The starting design is a 66-residue helical minibinder, and its target is a c-type cytochrome from Quatrionicoccus australiensis.

Target: MQRISSLIAGLLFSSWLLPLQAQQVRPETSIKWRQSAYQVMSWSTSRIRANVEGQFSRDEVIRSASLLNALATAGMGGLYPPGSESGSGWHETTARPEIFRNPALAGERAGALAREAGTLLTVAQAADVAAIKQQYGKVVQACRACHDDFKIRE

Starting design: QNFKDMDEKELLKKIAEEIKKLKGDDQLKLMEAIGSKFDRKTLLKLRNELDDDDGDYFDIVIFPSF

This is the structural model for those sequences.
Amino acid sequence: MQRISSLIAGLLFSSWLLPLQAQQVRPETSIKWRQSAYQVMSWSTSRIRANVEGQFSRDEVIRSASLLNALATAGMGGLYPPGSESGSGWHETTARPEIFRNPALAGERAGALAREAGTLLTVAQAADVAAIKQQYGKVVQACRACHDDFKIRE
Amino acid sequence: QNFKDMDEKELLKKIAEEIKKLKGDDQLKLMEAIGSKFDRKTLLKLRNELDDDDGDYFDIVIFPSF
Repeated sequence: MQRISSLIAGLLFSSWLLPLQAQQVRPETSIKWRQSAYQVMSWSTSRIRANVEGQFSRDEVIRSASLLNALATAGMGGLYPPGSESGSGWHETTARPEIFRNPALAGERAGALAREAGTLLTVAQAADVAAIKQQYGKVVQACRACHDDFKIRE
Repeated sequence: QNFKDMDEKELLKKIAEEIKKLKGDDQLKLMEAIGSKFDRKTLLKLRNELDDDDGDYFDIVIFPSF
């Protein structure tokens, strides 16, 4: 009787796991998360620009570049599940359908941003402001490339 | 093109000139104030009046999320 009870409990536990493994985060939640991540990336980028074009603080640039790099390498592609092509997170998504149809190019654009952000973090440690500003410009170019391909501008 | 469109374009050009004059946190503050006052269609038109450097920054600040 006790061994049969253990087998029944094991079977019931396994059946609960199958639905959990198949379940995805709701599309609206994924839209909210990517929109939130982009807001923090925006904030980090704006602090770097303010420093290279105004009163410079190396520590602030390092903190901002570190945060930008962490988000750029966090696997943002996982926030574009099937069903998130339309609908609202904090606002209606402005992702173009192409980001879902061309994951190879989307991955290439994300990779370029991650590489330039990582280089900026390295450069920020010791280089002068002019070199940091030059590398910041390459980060912005990587942002633009992804935006041109995958963000609605209408 | 109607009279409203011409007046709007001249206004947006003047705003773009004011953005270009500013640097650092002052430029960011102006961009954020503009972002809170205009609708998306108007903000997209303003982006087109900015040079590439300020325009790319405006796009990051005003339209970060997709």

The binder's fourth helix lies across the target's Ser42, Thr45 and Val140, with acidic side chains facing the target's Arg49 and Arg144. Its second and third helices add flanking contacts, and its tail reaches the target's Tyr38 and His147. All structures and binding effects here come from computation, not measurement.

Each trial makes replacements in the parent sequence, the best binder so far, and is judged against it.

## Trial 1

The backbone of binder Phe63, in the tail, hydrogen-bonds to target Lys151. Gain, loss or no change from Phe63Ala?

Result: A large predicted loss, with no reliable placement of the binder. Alanine could make the same backbone bond, so the ring may help shape the tail.

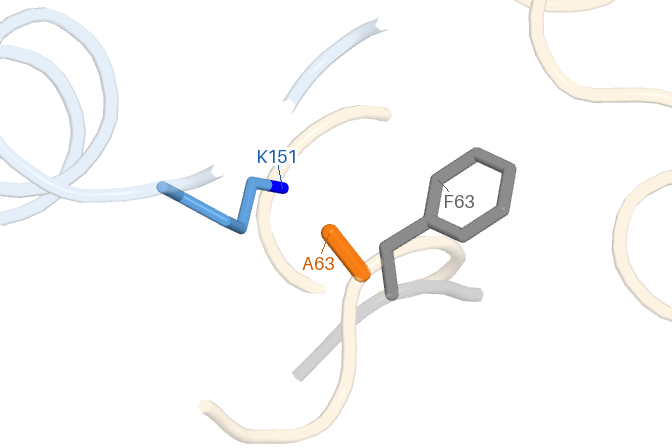
Phe63Ala near target Lys151, with the old side chain gray, the new one orange and target residues blue. Here and below, any dashes link polar atoms that lie close in one sampled model; the discussion ignores those that don't recur across predictions.

## Trial 2

Binder Asp56 pairs with target Arg144, Ile60 nestles against target Ser42, Thr45, Val140 and Cys143, and Phe63 bonds to target Lys151. What's the verdict on Asp56Asn, Ile60Tyr and Phe63Tyr together?

Result: Unfavorable, with much weaker predicted binding and an uncertain pose. Tyrosine may crowd the space isoleucine fills, but no replacement is isolated.

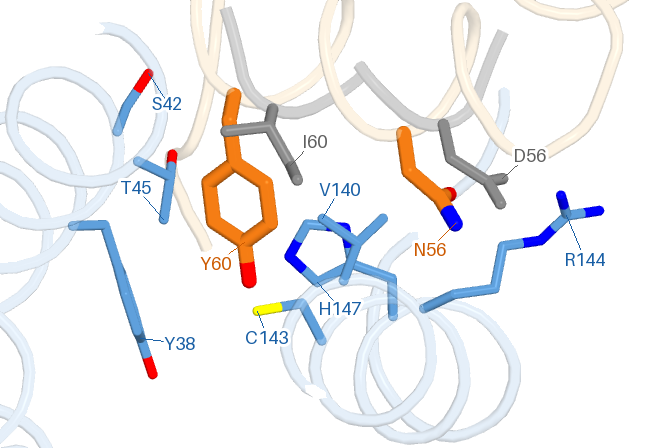
Ile60Tyr and Asp56Asn with target Ser42, Thr45, Val140 and Arg144.

## Trial 3

Binder Asp56 rests against target Val140 and forms a salt bridge with Arg144. How does binding shift, if at all, with Asp56Ala?

Result: It shifts upward in the prediction, and Ala56 joins the parent sequence. Alanine still touches Arg144, and binder Gly24 gains a backbone hydrogen bond to target Glu53. The contacts do not clearly explain the gain, though alanine's preference for helices may contribute.

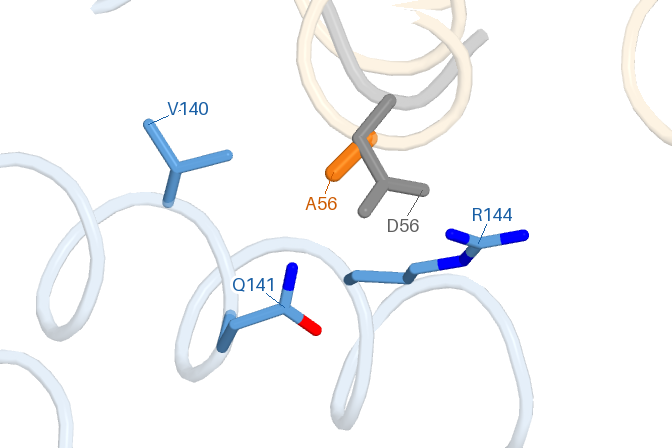
Asp56Ala beside target Val140, Gln141 and Arg144.

## Trial 4

Binder Asp52 pairs with target Arg144, while Ser65 touches target Gln35 and hydrogen-bonds to its backbone. Do Asp52Glu and Ser65Asp strengthen, weaken or preserve binding?

Result: They strengthen it, by this estimate, and both are kept. Glu52 trades its salt bridge for contact with target Gln141. Asp65 hydrogen-bonds to target Gln39 and His91 and meets Tyr38. Its carboxylate may secure the tail, although credit belongs to the pair.

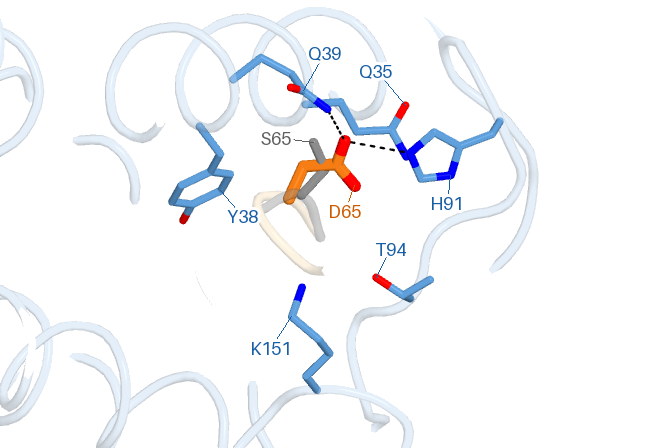
Ser65Asp among target Gln35, Tyr38, Gln39 and His91.

## Trial 5

Binder Gln27 hydrogen-bonds to target Arg49. Binder Arg47 pairs with target Asp148 but lies near Arg144 and Arg153, and binder Phe63 bonds through its backbone to target His147 and Lys151. True or false: Gln27Asp, Arg47Tyr and Phe63Leu would cost binding.

Result: True; much of the predicted binding is lost. Asp27 gains a salt bridge to Arg49 and Tyr47 hydrogen-bonds to Arg144, but Leu63 keeps only the Lys151 bond. Losing the ring may matter, as in trial 1, though the effects cannot be separated.

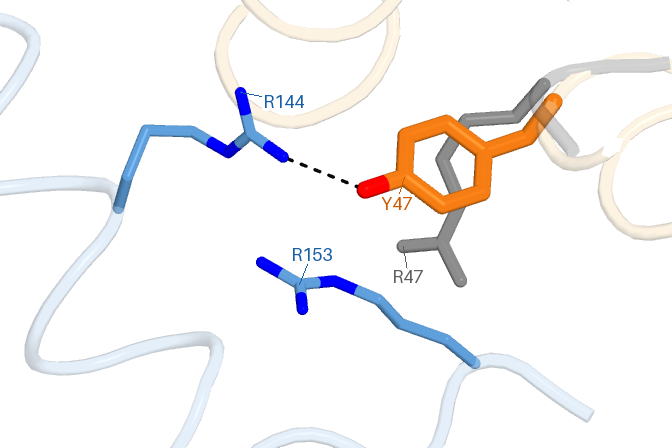
Arg47Tyr near target Arg144 and Arg153, with the old binder laid onto the new pose.

## Trial 6

The backbone of binder Gly24 bonds to target Glu53, while binder Glu52 and Pro64 touch target Gln141 and Gln39, respectively. Are Gly24Val, Glu52Asp and Pro64Ala jointly deleterious?

Result: Yes, severely so in the prediction, which finds no dependable pose. Glycine permits unusual turns and proline stiffens a chain, so either loop may be disturbed.

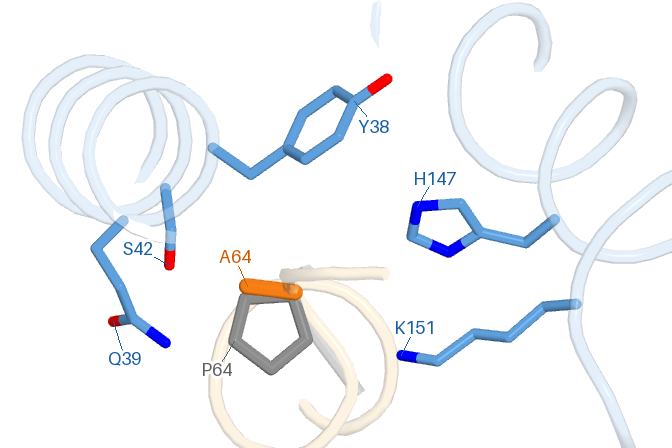
Pro64Ala near target Tyr38, Gln39 and Ser42.

## Trial 7

Binder Leu44 touches target Arg153, and Phe66 fills a pocket lined by target Tyr38, Tyr80, Ala95, Cys146, His147, Phe150 and Lys151. Gain, loss or no change from Leu44Glu with Phe66Ser?

Result: A large predicted loss. Glu44 stays against Arg153, but Ser66 only grazes target Gln35. Emptying the aromatic pocket is the likelier cause.

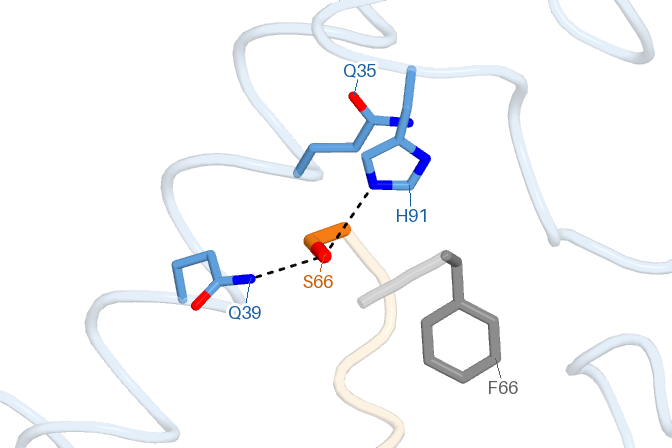
Phe66Ser with target Gln35, Gln39 and His91, the old binder laid onto the new pose.

## Trial 8

Binder Tyr57 leans against target Ser46 and Arg49. What's the verdict on Tyr57Phe?

Result: Unfavorable, with weaker predicted binding. Phenylalanine keeps both neighbors, so its contacts do not explain the drop. The hydroxyl may suit these polar surroundings.

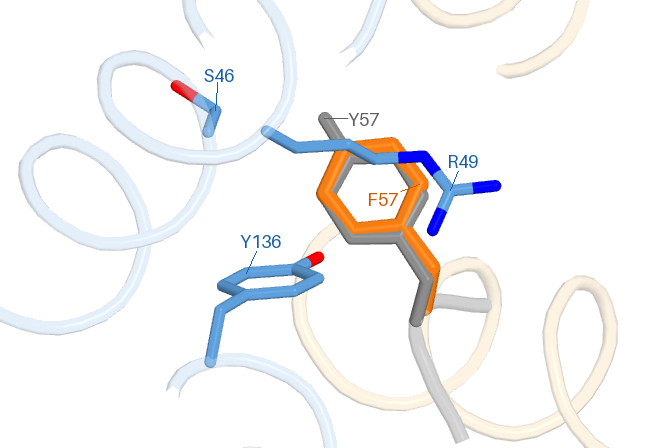
Tyr57Phe beside target Ser46, Arg49 and Tyr136.

## Trial 9

Binder Ala56 sits against target Val140 and Arg144. How does binding shift with Ala56Phe?

Result: It shifts sharply downward in the prediction. The ring additionally reaches target Cys143 and His147, but binder Lys23 and Gly24 lose target Glu53. Bulk here probably nudges the binder out of position.

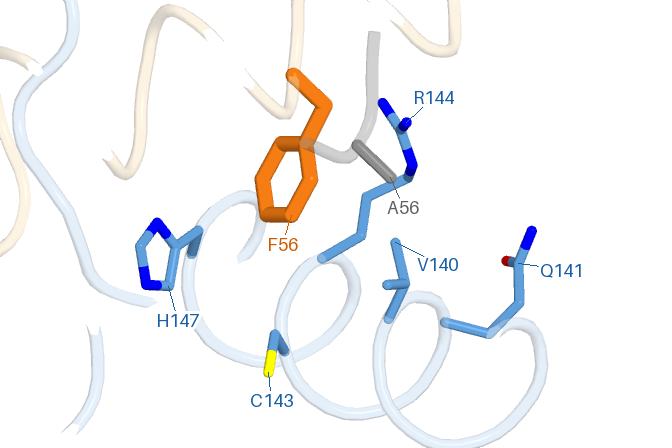
Ala56Phe among target Val140, Cys143, Arg144 and His147.

## Trial 10

Binder Asp59 touches target His147 near the like-charged Asp148, Ile60 lies between target Ser42 and Val140, and Pro64 meets target Gln39. Do Asp59Tyr, Ile60His and Pro64Glu strengthen, weaken or preserve binding?

Result: They weaken it greatly, by this estimate, leaving the pose unresolved. A polar ring may fit isoleucine's site poorly, but either other replacement could be responsible.

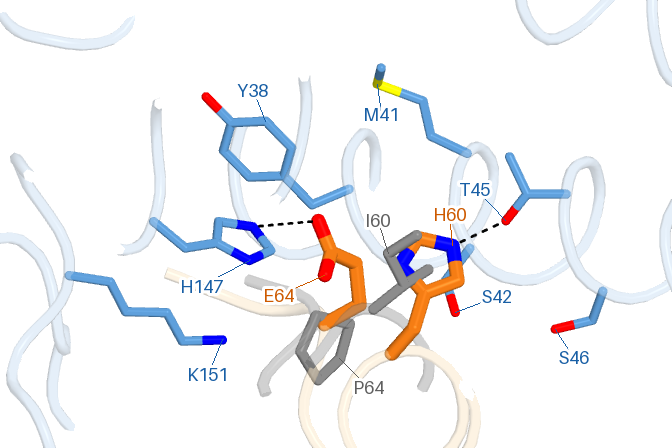
Ile60His and Pro64Glu near target Tyr38, Ser42 and Thr45.

## Trial 11

Binder Gly24, in a loop, offers its backbone to target Glu53. True or false: Gly24Thr would cost binding.

Result: True, and the predicted cost is large. Threonine touches target Arg49 and Ala50, but the backbone bond disappears, as does binder Lys23's contact with Glu53. This close approach probably leaves little room for a side chain.

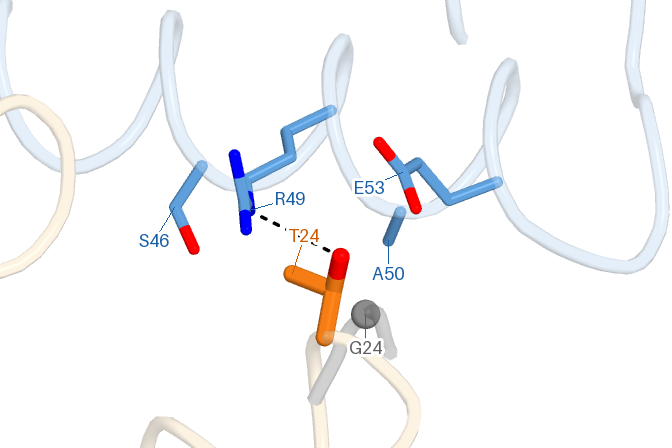
Gly24Thr beside target Arg49, Ala50 and Glu53.

## Trial 12

Binder Asp25 forms a salt bridge with target Arg47, and Phe66 occupies the aromatic pocket. Are Asp25Pro and Phe66Tyr jointly deleterious?

Result: Yes, strongly so, as modelled. Pro25 touches target Ala50 and gives up the salt bridge. Tyr66 stays in the pocket but loses target Tyr80 and Cys146. The missing charge, the added hydroxyl or both may be responsible.

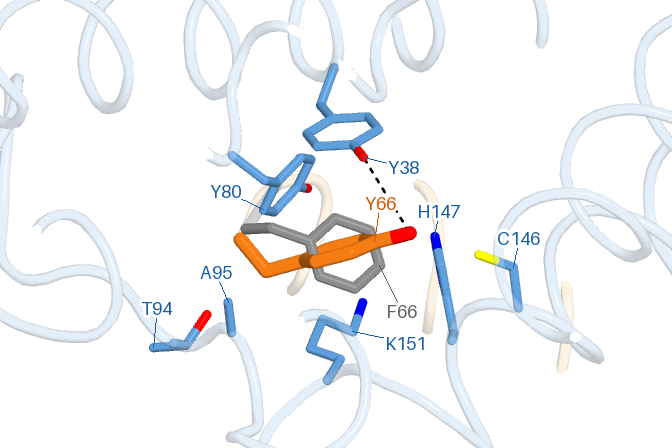
Phe66Tyr among target Tyr38, Tyr80, Cys146 and His147.

## Trial 13

Binder Asp25 and Asp54 pair with target Arg47 and Arg49, respectively, and Ala56 touches target Val140 and Arg144. Gain, loss or no change from Asp25Glu, Asp54Ile and Ala56Asp?

Result: A predicted gain, and all three enter the parent sequence. Glu25 keeps its salt bridge, Ile54 hardly reaches Arg49, and binder Asp56 and Glu52 both pair with Arg144. That pairing may help, but alanine was favored over Asp56 in trial 3, so its value may depend on the accompanying replacements.

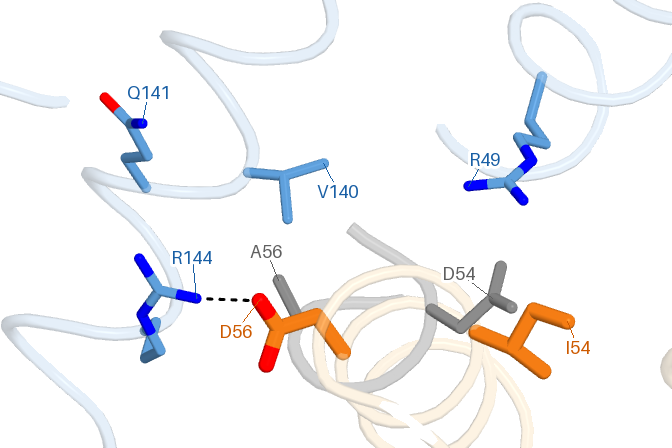
Ala56Asp and Asp54Ile with target Arg49, Val140 and Arg144.

## Trial 14

Binder Glu52 forms a salt bridge with target Arg144. What's the verdict on Glu52Arg?

Result: Unfavorable, with far weaker predicted binding. Arg52 pairs with target Asp148 but brings positive charge beside Arg144, and binder Glu25 loses its salt bridge. Repulsion probably outweighs the new pairing.

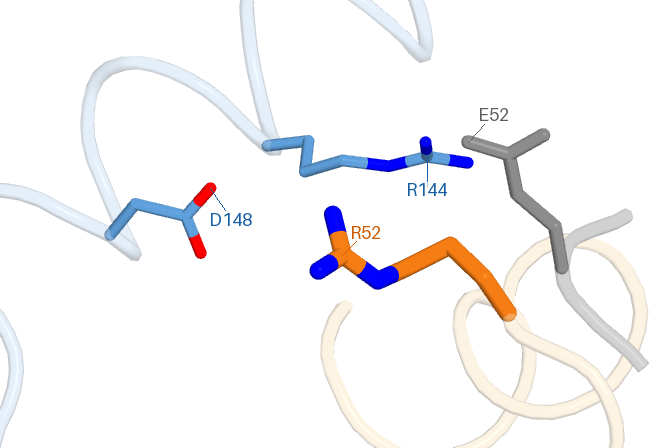
Glu52Arg between target Arg144 and Asp148.

## Trial 15

Binder Asp53 forms a salt bridge with target Arg49. How does binding shift with Asp53Gln?

Result: Predicted binding shifts downward. Neutral glutamine only brushes Arg49, which likely needs this acidic partner now that binder Asp54 is gone.

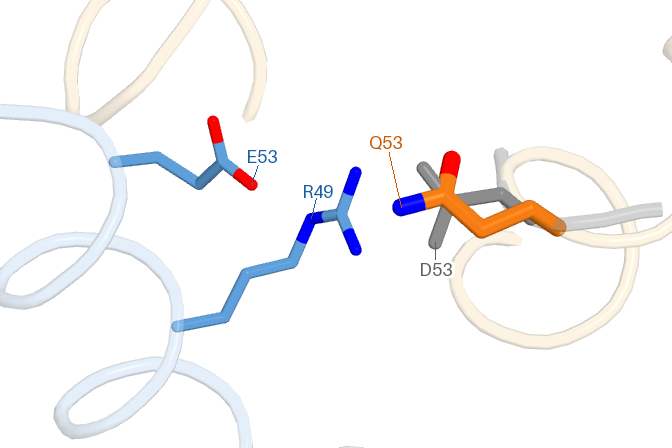
Asp53Gln near target Arg49 and Glu53.

## Trial 16

Binder Arg40 hydrogen-bonds to the backbone of target Ile152 and Glu154. Does Arg40His strengthen, weaken or preserve binding?

Result: It roughly preserves it, by this estimate, and the parent sequence keeps arginine. Histidine retains the Glu154 bond, which may suffice at this edge of the interface.

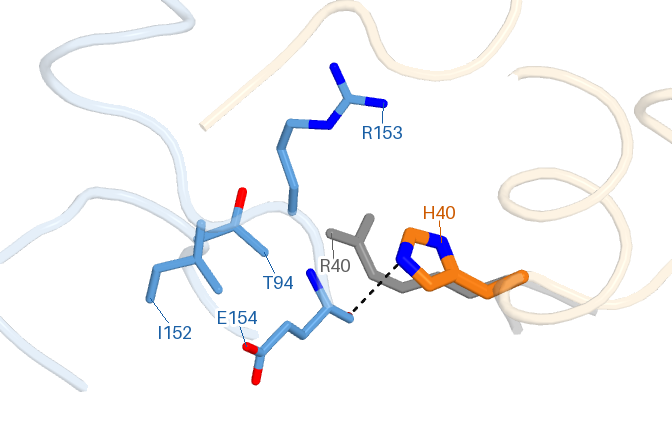
Arg40His beside target Ile152, Arg153 and Glu154.

## Trial 17

Binder Gly24 skims target Ala50, Glu53 and Gly54, while Leu28 rests against target Ser46. True or false: Gly24Asp with Leu28Glu would cost binding.

Result: True; predicted binding falls steeply and no convincing pose emerges. Aspartate may crowd the loop and repel Glu53, while glutamate removes a hydrophobic contact. Their shares are unknown.

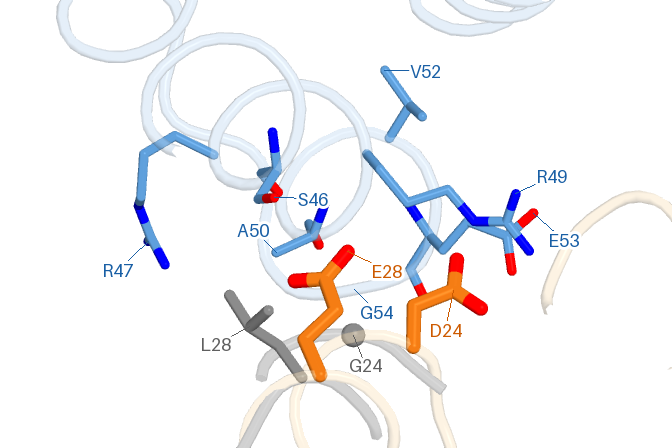
Leu28Glu and Gly24Asp near target Ser46, Ala50 and Glu53, with the variant laid onto the earlier design's pose.

## What the target wants

The best design comes from trial 13 and differs from the start by Asp25Glu, Asp52Glu, Asp54Ile and Ser65Asp. Its interface is confidently modelled, and its predicted binding is far better than the starting design's.

Final design: QNFKDMDEKELLKKIAEEIKKLKGEDQLKLMEAIGSKFDRKTLLKLRNELDEDIGDYFDIVIFPDF

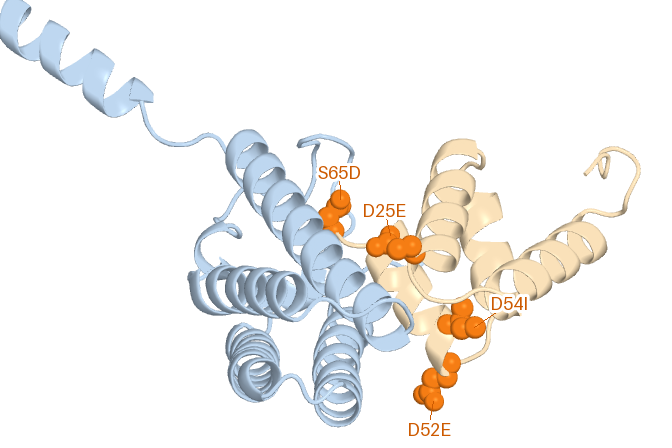
The final complex, with the target pale blue, the binder pale orange and side chains that differ from the start as orange spheres.

The predictions favor acids facing the target's arginines: binder Glu25 for Arg47, Asp53 for Arg49, and Glu52 and Asp56 for Arg144. Position 56 also accepts alanine, and position 40 accepts histidine.

They also favor binder Ile60 against target Ser42, Thr45 and Val140, and a tail with Pro64, Asp65 bonded to target Gln39 and His91, and Phe66 in the aromatic pocket, although these positions change only in combinations. Single replacements support keeping binder Gly24, Tyr57 and Phe63. The predictions argue against a side chain at binder position 24, positive charge at 52, a neutral residue at 53, a bulky ring at 56 and a small residue at 63.